# Shaping a nanobody against a Thermoprotei metal-binding protein

The target was a metal-binding protein from Thermoprotei, possibly a single domain of it. The site combined a loop rich in hydrophobic residues, the face of a helix and the end of the chain.

Target sequence: MQKWVQKMVRSARQYYKLCPYFDKKTLQCFLKLGGKCDRDGRFDTCHVFVEFLQSKYVEYKSKKRVLPMDFLDVTV

Starting nanobody (VHH): QLQLVESGGGLVQAGGSMRLSCAASGTSDALIMGWHRQAPGKQRELVAKIVSGYTYYDDSVKGRFTISRDNTKNTVYLQMNSLKVEDTAVYYCAAVTIRPGPSLYWGQGTQVTVSS

Predicted complex (target, then binder):
């Protein structure tokens, strides 16, 4: 797992107990475009959450953008 | 607010090709766009999604379907090649926005029928 991705998982845990992309009412995952969450909202080892962060890392590096230092800035 | 308008679809013979389009309009930028499908008697399933150039495909369509996105038109495309009868379904465009918070939007659906 990329070091920056690890940092963002830790940063996200400072803000969220449940995955920020988990909809408790429908049990769906926004990162799966409404597919079912198979982790009951746990995200620290969720491959979907980690793959999303990895995709943002690649985007930032390919576009020579500054990597955010805080999870709340990743989706800006 | 985001509205999704699907186009394409119809009847095609097995082995054929078809391209679906989904144009997004509104005040929000979609973080994720993609396609679900629902075959008769089955649950809706994710077919493909695209996030920042990263693509995901269901195993049943990998190698045959290609998702792409034109950010200047806010439009996502699904190129479907080597179509099989099993691909027959209503295909739904979907998009996720994050601001002000996560929201999921759906198109009306377009029928794809693959005949043998």
């Amino acid at each position: 797992m990329q070091k920056w991705v690890q940092k963002m998982v830790r940063s996200a845990r400072q803000y969220y107990k449940l995955c920020p992309y988990f909809d408790k009412k429908t049990l769906q995952c926004f990162l799966k475009l409404g597919g079912k969450c198979d982790r009951d909202g746990r995200f620290d080892t969720c491959h979907v959450f980690v793959e999303f962060l990895q995709s943002k890392y690649v985007e930032y590096k390919s576009k020579k953008r500054v990597l955010p230092m805080d999870f709340l800035d990743v989706t800006v | 607010q985001l509205q999704l308008v699907e186009s394409g679809g119809g009847l095609v013979q097995a082995g054929g090709s078809m391209r679906l389009s989904c144009a997004a309009s509104g005040t929000s930028d979609a973080l994720i766009m993609g396609w679900h499908r629902q075959a008769p008697g089955k649950q809706r399933e994710l077919v493909a999604k695209i996030v920042s150039g990263y693509t995901y495909y269901d195993d049943s369509v990998k190698g045959r379907f290609t998702i792409s996105r034109d950010n200047t038109k806010n439009t996502v495309y699904l190129q479907m090649n080597s179509l099989k009868v099993e691909d027959t379904a209503v295909y739904y465009c979907a998009a996720v926005t994050i601001r002000p918070g996560p929201s999921l939007y759906w198109g009306q659906g377009t029928q794809v029928t693959v005949s043998s």

All structures and binding effects here came from computational prediction, with nothing measured at the bench. Numbering runs sequentially along each chain and follows no antibody scheme.

## The CDR3 tip and CDR1

The first design carried R99→K in CDR3, where the arginine rested against target V76. The predicted verdict was neutral for binding, so R99 stayed. Lysine only grazed target T75 and V76, suggesting that either long, positive side chain could serve here.

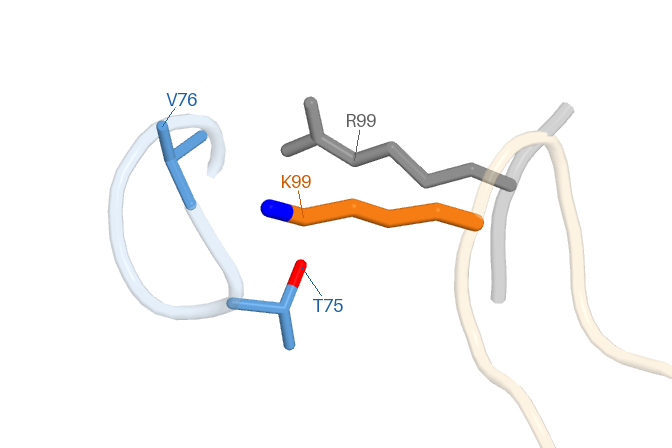
Binder R99→K beside target T75 and V76, with the old side chain in gray, the new one in orange and target residues in blue. Here and below, any dashes link polar atoms that lie close in one sampled model; a bond that most other predictions lack is treated as absent in the text.

Next came G34→Y in CDR1, at a glycine that just brushed target L33. Predicted binding weakened sharply relative to the starting design. No reliable bound arrangement emerged, possibly because the ring needed space occupied by the target loop.

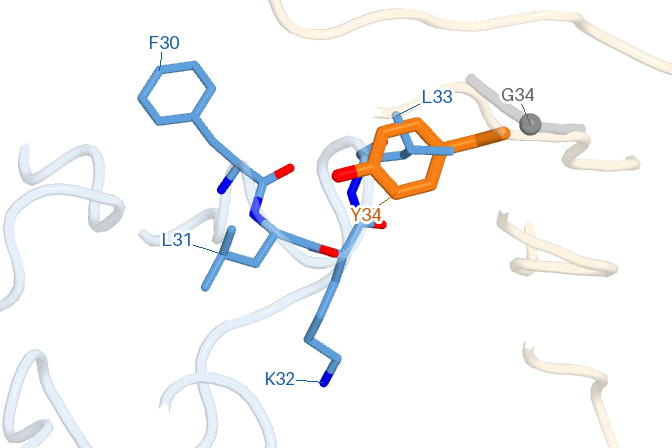
Binder G34→Y, overlaid on the earlier pose, with target F30, L31, K32 and L33.

G34→F put phenylalanine at the same spot beside target L33. It yielded a much looser binder in the prediction, and glycine was kept. Again the complex was uncertain. Both rings failed, so bulk was a likelier problem than tyrosine's hydroxyl.

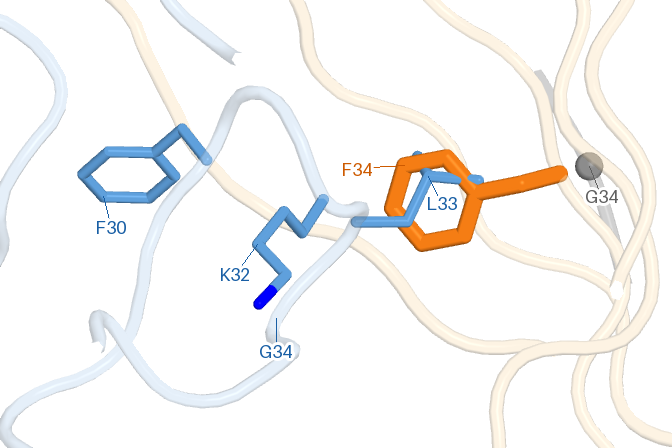
Binder G34→F, overlaid on the earlier pose, with target F30, K32, L33 and G34.

## The helix face and the loop around target L33

Y54→R replaced a CDR2 tyrosine that lay against S55 and V58 on the target helix. This binder was predicted to stick less well than the starting design. Arginine kept the contact with S55 but not V58, while binder S52 gained contact with target S55 and binder R99 lost its packing on target V76. A charged group may have been a poor neighbour for V58.

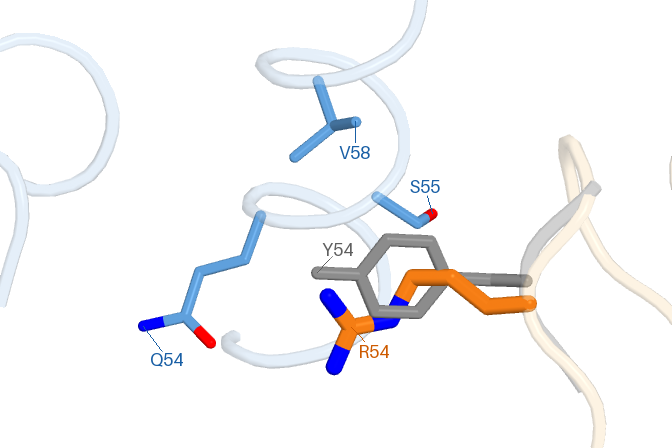
Binder Y54→R with target Q54, S55 and V58.

L104→V shortened a CDR3 leucine that nestled against target F30 and L33. With it in place, the binder was expected to bind far worse. No dependable contacts could be read, but valine branches closer to the backbone and may have fallen short of that hydrophobic pair.

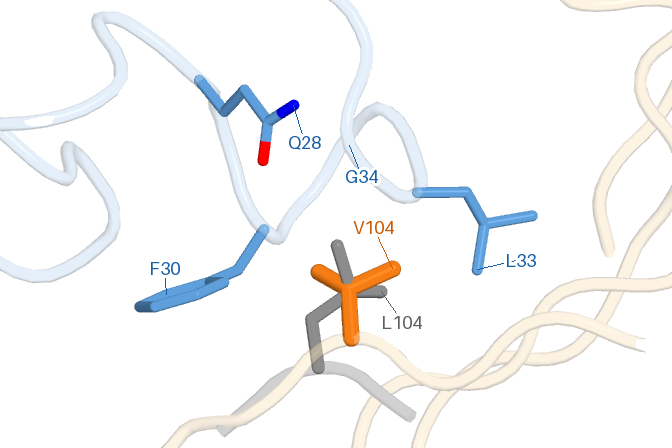
Binder L104→V with target Q28, F30, L33 and G34.

Y54→S exchanged the ring lying on target S55 and V58 for a small polar side chain. The computed call was better, making this the best design so far. Serine only skimmed S55, so the contacts did not explain the gain. Perhaps a smaller residue let CDR2 sit more comfortably against the helix.

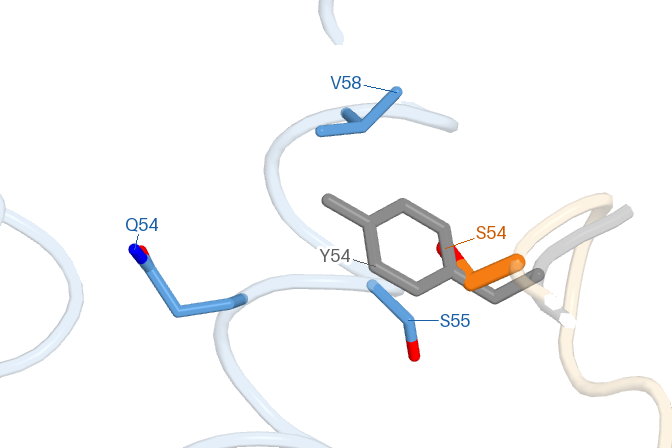
Binder Y54→S with target Q54, S55 and V58.

With S54 carried forward, I32→M altered a CDR1 residue that touched target L31 and L33. The prediction was strongly destabilizing for binding. The binder could not be placed with confidence. Methionine is also hydrophobic, so isoleucine's branched, less flexible shape probably mattered.

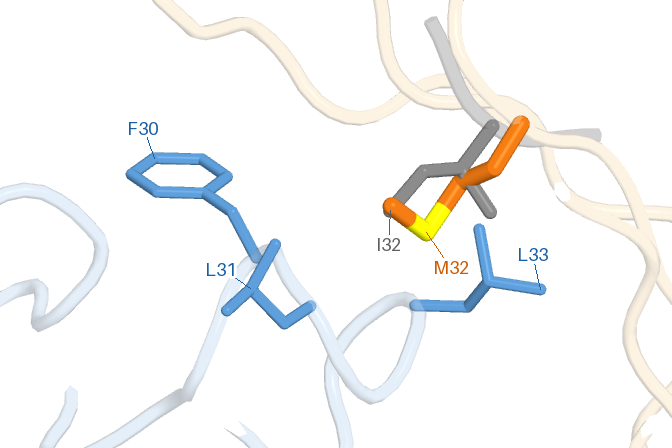
Binder I32→M with target F30, L31 and L33.

A94→F enlarged an alanine at the base of CDR3 that sat against target L33. Modelled binding fell far below that of the best design so far. There was no trustworthy pose, and as at binder position 34, a ring may have crowded out the target leucine.

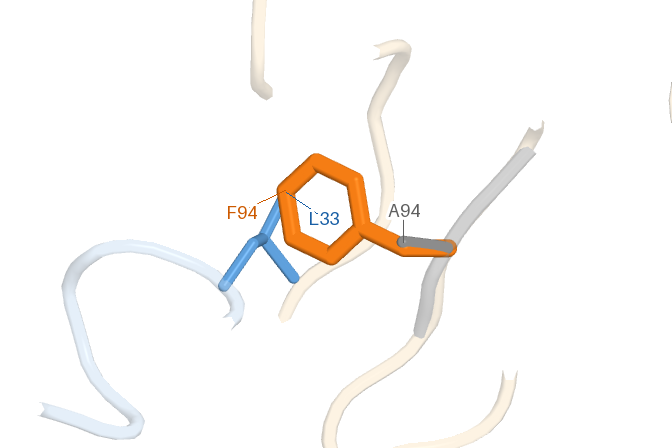
Binder A94→F, overlaid on the earlier pose, with target L33.

## Across CDR3 and CDR2

R99→F changed the CDR3 arginine, which by then only brushed target V76. Applied to this binder, it gave looser predicted binding. Phenylalanine found no lasting target contact. Given the lysine result, this position was probably exposed to solvent and better suited to a charged residue.

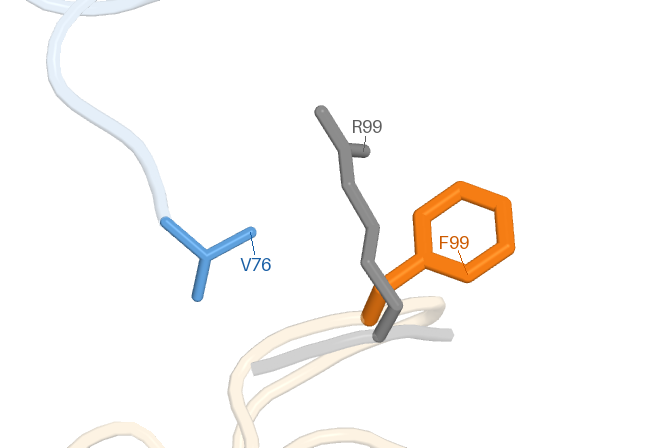
Binder R99→F with target V76.

S52→G removed a CDR2 side chain that both leaned on target E59 and hydrogen-bonded to it. The resulting binder was predicted to stick better than the best design so far, and replaced it. Glycine hardly touched E59, so direct contacts did not account for the improvement. Its backbone freedom or small size may have been worth more than a surface hydrogen bond, for which water competes.

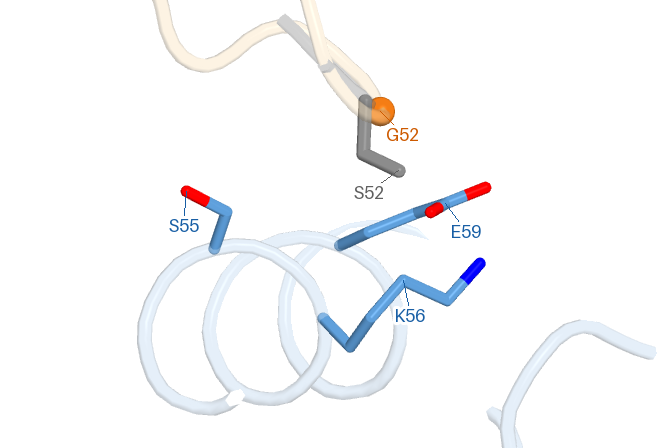
Binder S52→G with target S55, K56 and E59.

On the design holding G52 and S54, K49→V replaced a CDR2 lysine that hydrogen-bonded to the backbone of target L31. With valine there, the binder was expected to bind much worse. No convincing complex emerged. Valine has neither lysine's reach nor its side-chain donor, suggesting that this bond helped locate the target loop.

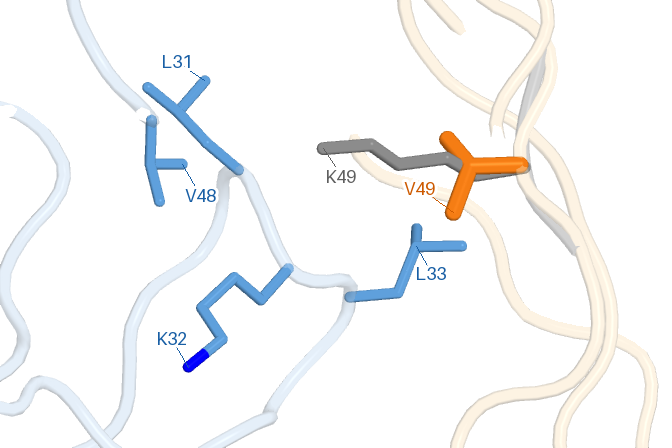
Binder K49→V, overlaid on the earlier pose, with target L31, K32, L33 and V48.

L104→V then came up in this newer background, where the leucine still met target F30 and L33. The computed call was far worse. The pose was again unresolved, so the CDR2 mutations had apparently not reduced the need for leucine.

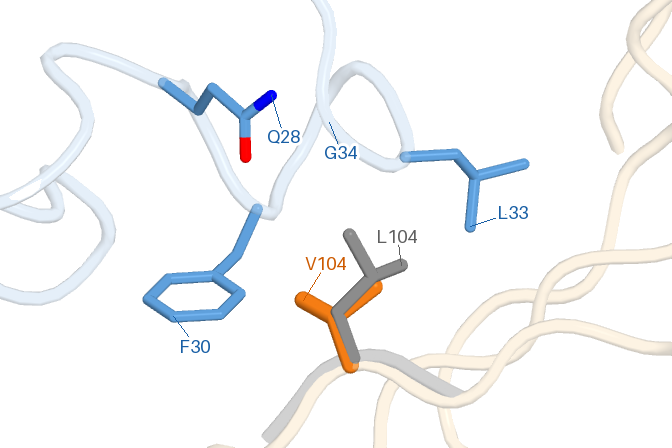
Binder L104→V, overlaid on the earlier pose, with target Q28, F30, L33 and G34.

## The CDR2 turn against the helix

G52→K placed a lysine where glycine had only slight contact with target E59. The predicted verdict was heavily destabilizing for binding. A salt bridge might have seemed possible, but there was no reliable pose to support one. The order of glycine, then serine, then lysine suggested that small size or flexibility counted for more than charge.

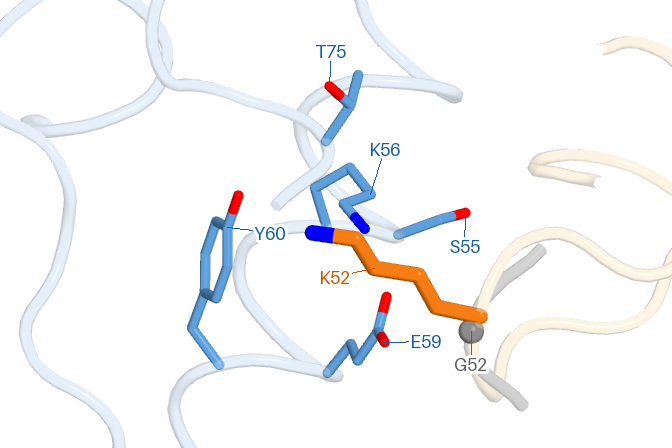
Binder G52→K, overlaid on the earlier pose, with target S55, K56, E59, Y60 and T75.

G53→I added a side chain at the neighbouring glycine, which had no consistent target contact. Predicted binding improved relative to the best design so far, and the mutation was kept. Isoleucine settled against target V58, probably covering hydrophobic surface on a residue that binder Y54 had once touched.

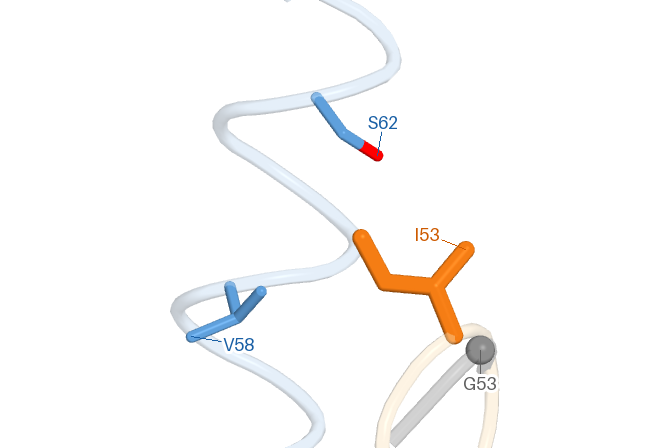
Binder G53→I with target V58 and S62.

With I53 in place, S54→G removed a serine that now rested on target S55. It yielded a far looser binder in the model. Glycine only grazed S55, and binder V51 lost its contact with that residue too. Binder Y56, which had joined the interface by this stage, lost its packing on target E51 and its hydrogen bond to S55. A second glycine may have left the turn too floppy to hold its neighbours in place.

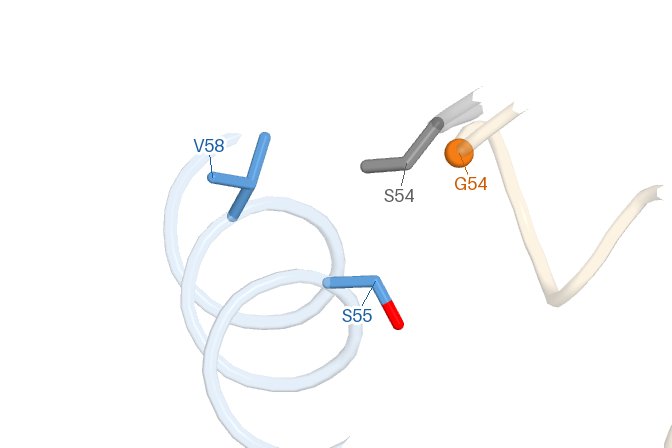
Binder S54→G with target S55 and V58.

S54→N swapped the same serine, on target S55, for a larger polar residue. This binder was predicted to stick far worse than the best design so far. Its placement was too uncertain to give contacts. Serine seemed to fit a narrow size window, although tyrosine and arginine had been assessed in a different background.

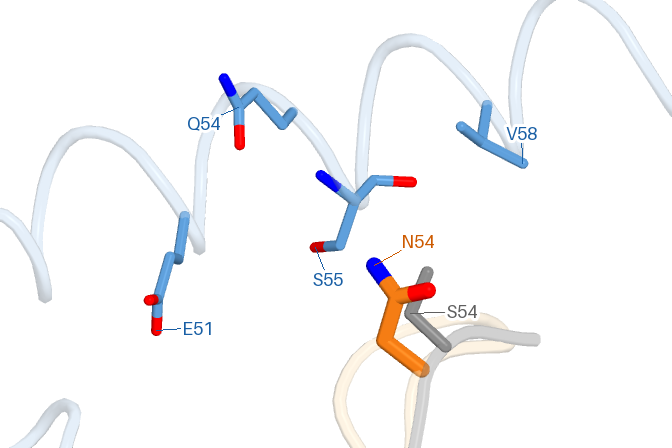
Binder S54→N with target E51, Q54, S55 and V58.

## The whole interface

The best design overall combined S52→G, G53→I and Y54→S, all in CDR2. It was predicted to bind far better than the start, with moderate confidence in the modelled interface.

Final sequence: QLQLVESGGGLVQAGGSMRLSCAASGTSDALIMGWHRQAPGKQRELVAKIVGISTYYDDSVKGRFTISRDNTKNTVYLQMNSLKVEDTAVYYCAAVTIRPGPSLYWGQGTQVTVSS

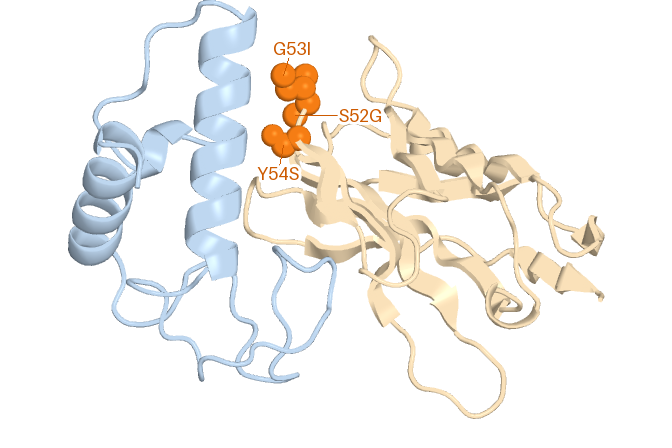
The final complex, with the target in pale blue, the binder in pale orange and side chains that differ from the start as orange spheres.

The predictions favored a closely fitted, mostly hydrophobic cradle for target L33, made of binder I32, H36, L46, A94, V96 and L104, with V96, P102 and L104 also covering target F30. Binder H36 and K49 hydrogen-bonded to that loop's backbone. The preferred residues were a branched isoleucine at 32, a long donor at 49, a full-length leucine at 104 and small residues at 34 and 94.

Along the helix, they favored glycine at binder 52, a hydrophobic isoleucine at 53 to meet target V58, and serine at 54 beside target S55. Binder L31 and V51 on target F52, Y56 on target E51 and S55, and I98 on target T75 completed the interface, though none of these was varied.

The choices the predictions disfavored were aromatic rings at binder 34, 94 or 99, lysine at 52, glycine or anything tried that was larger than serine at 54, loss of the K49 donor, and even mild-looking swaps at I32 and L104.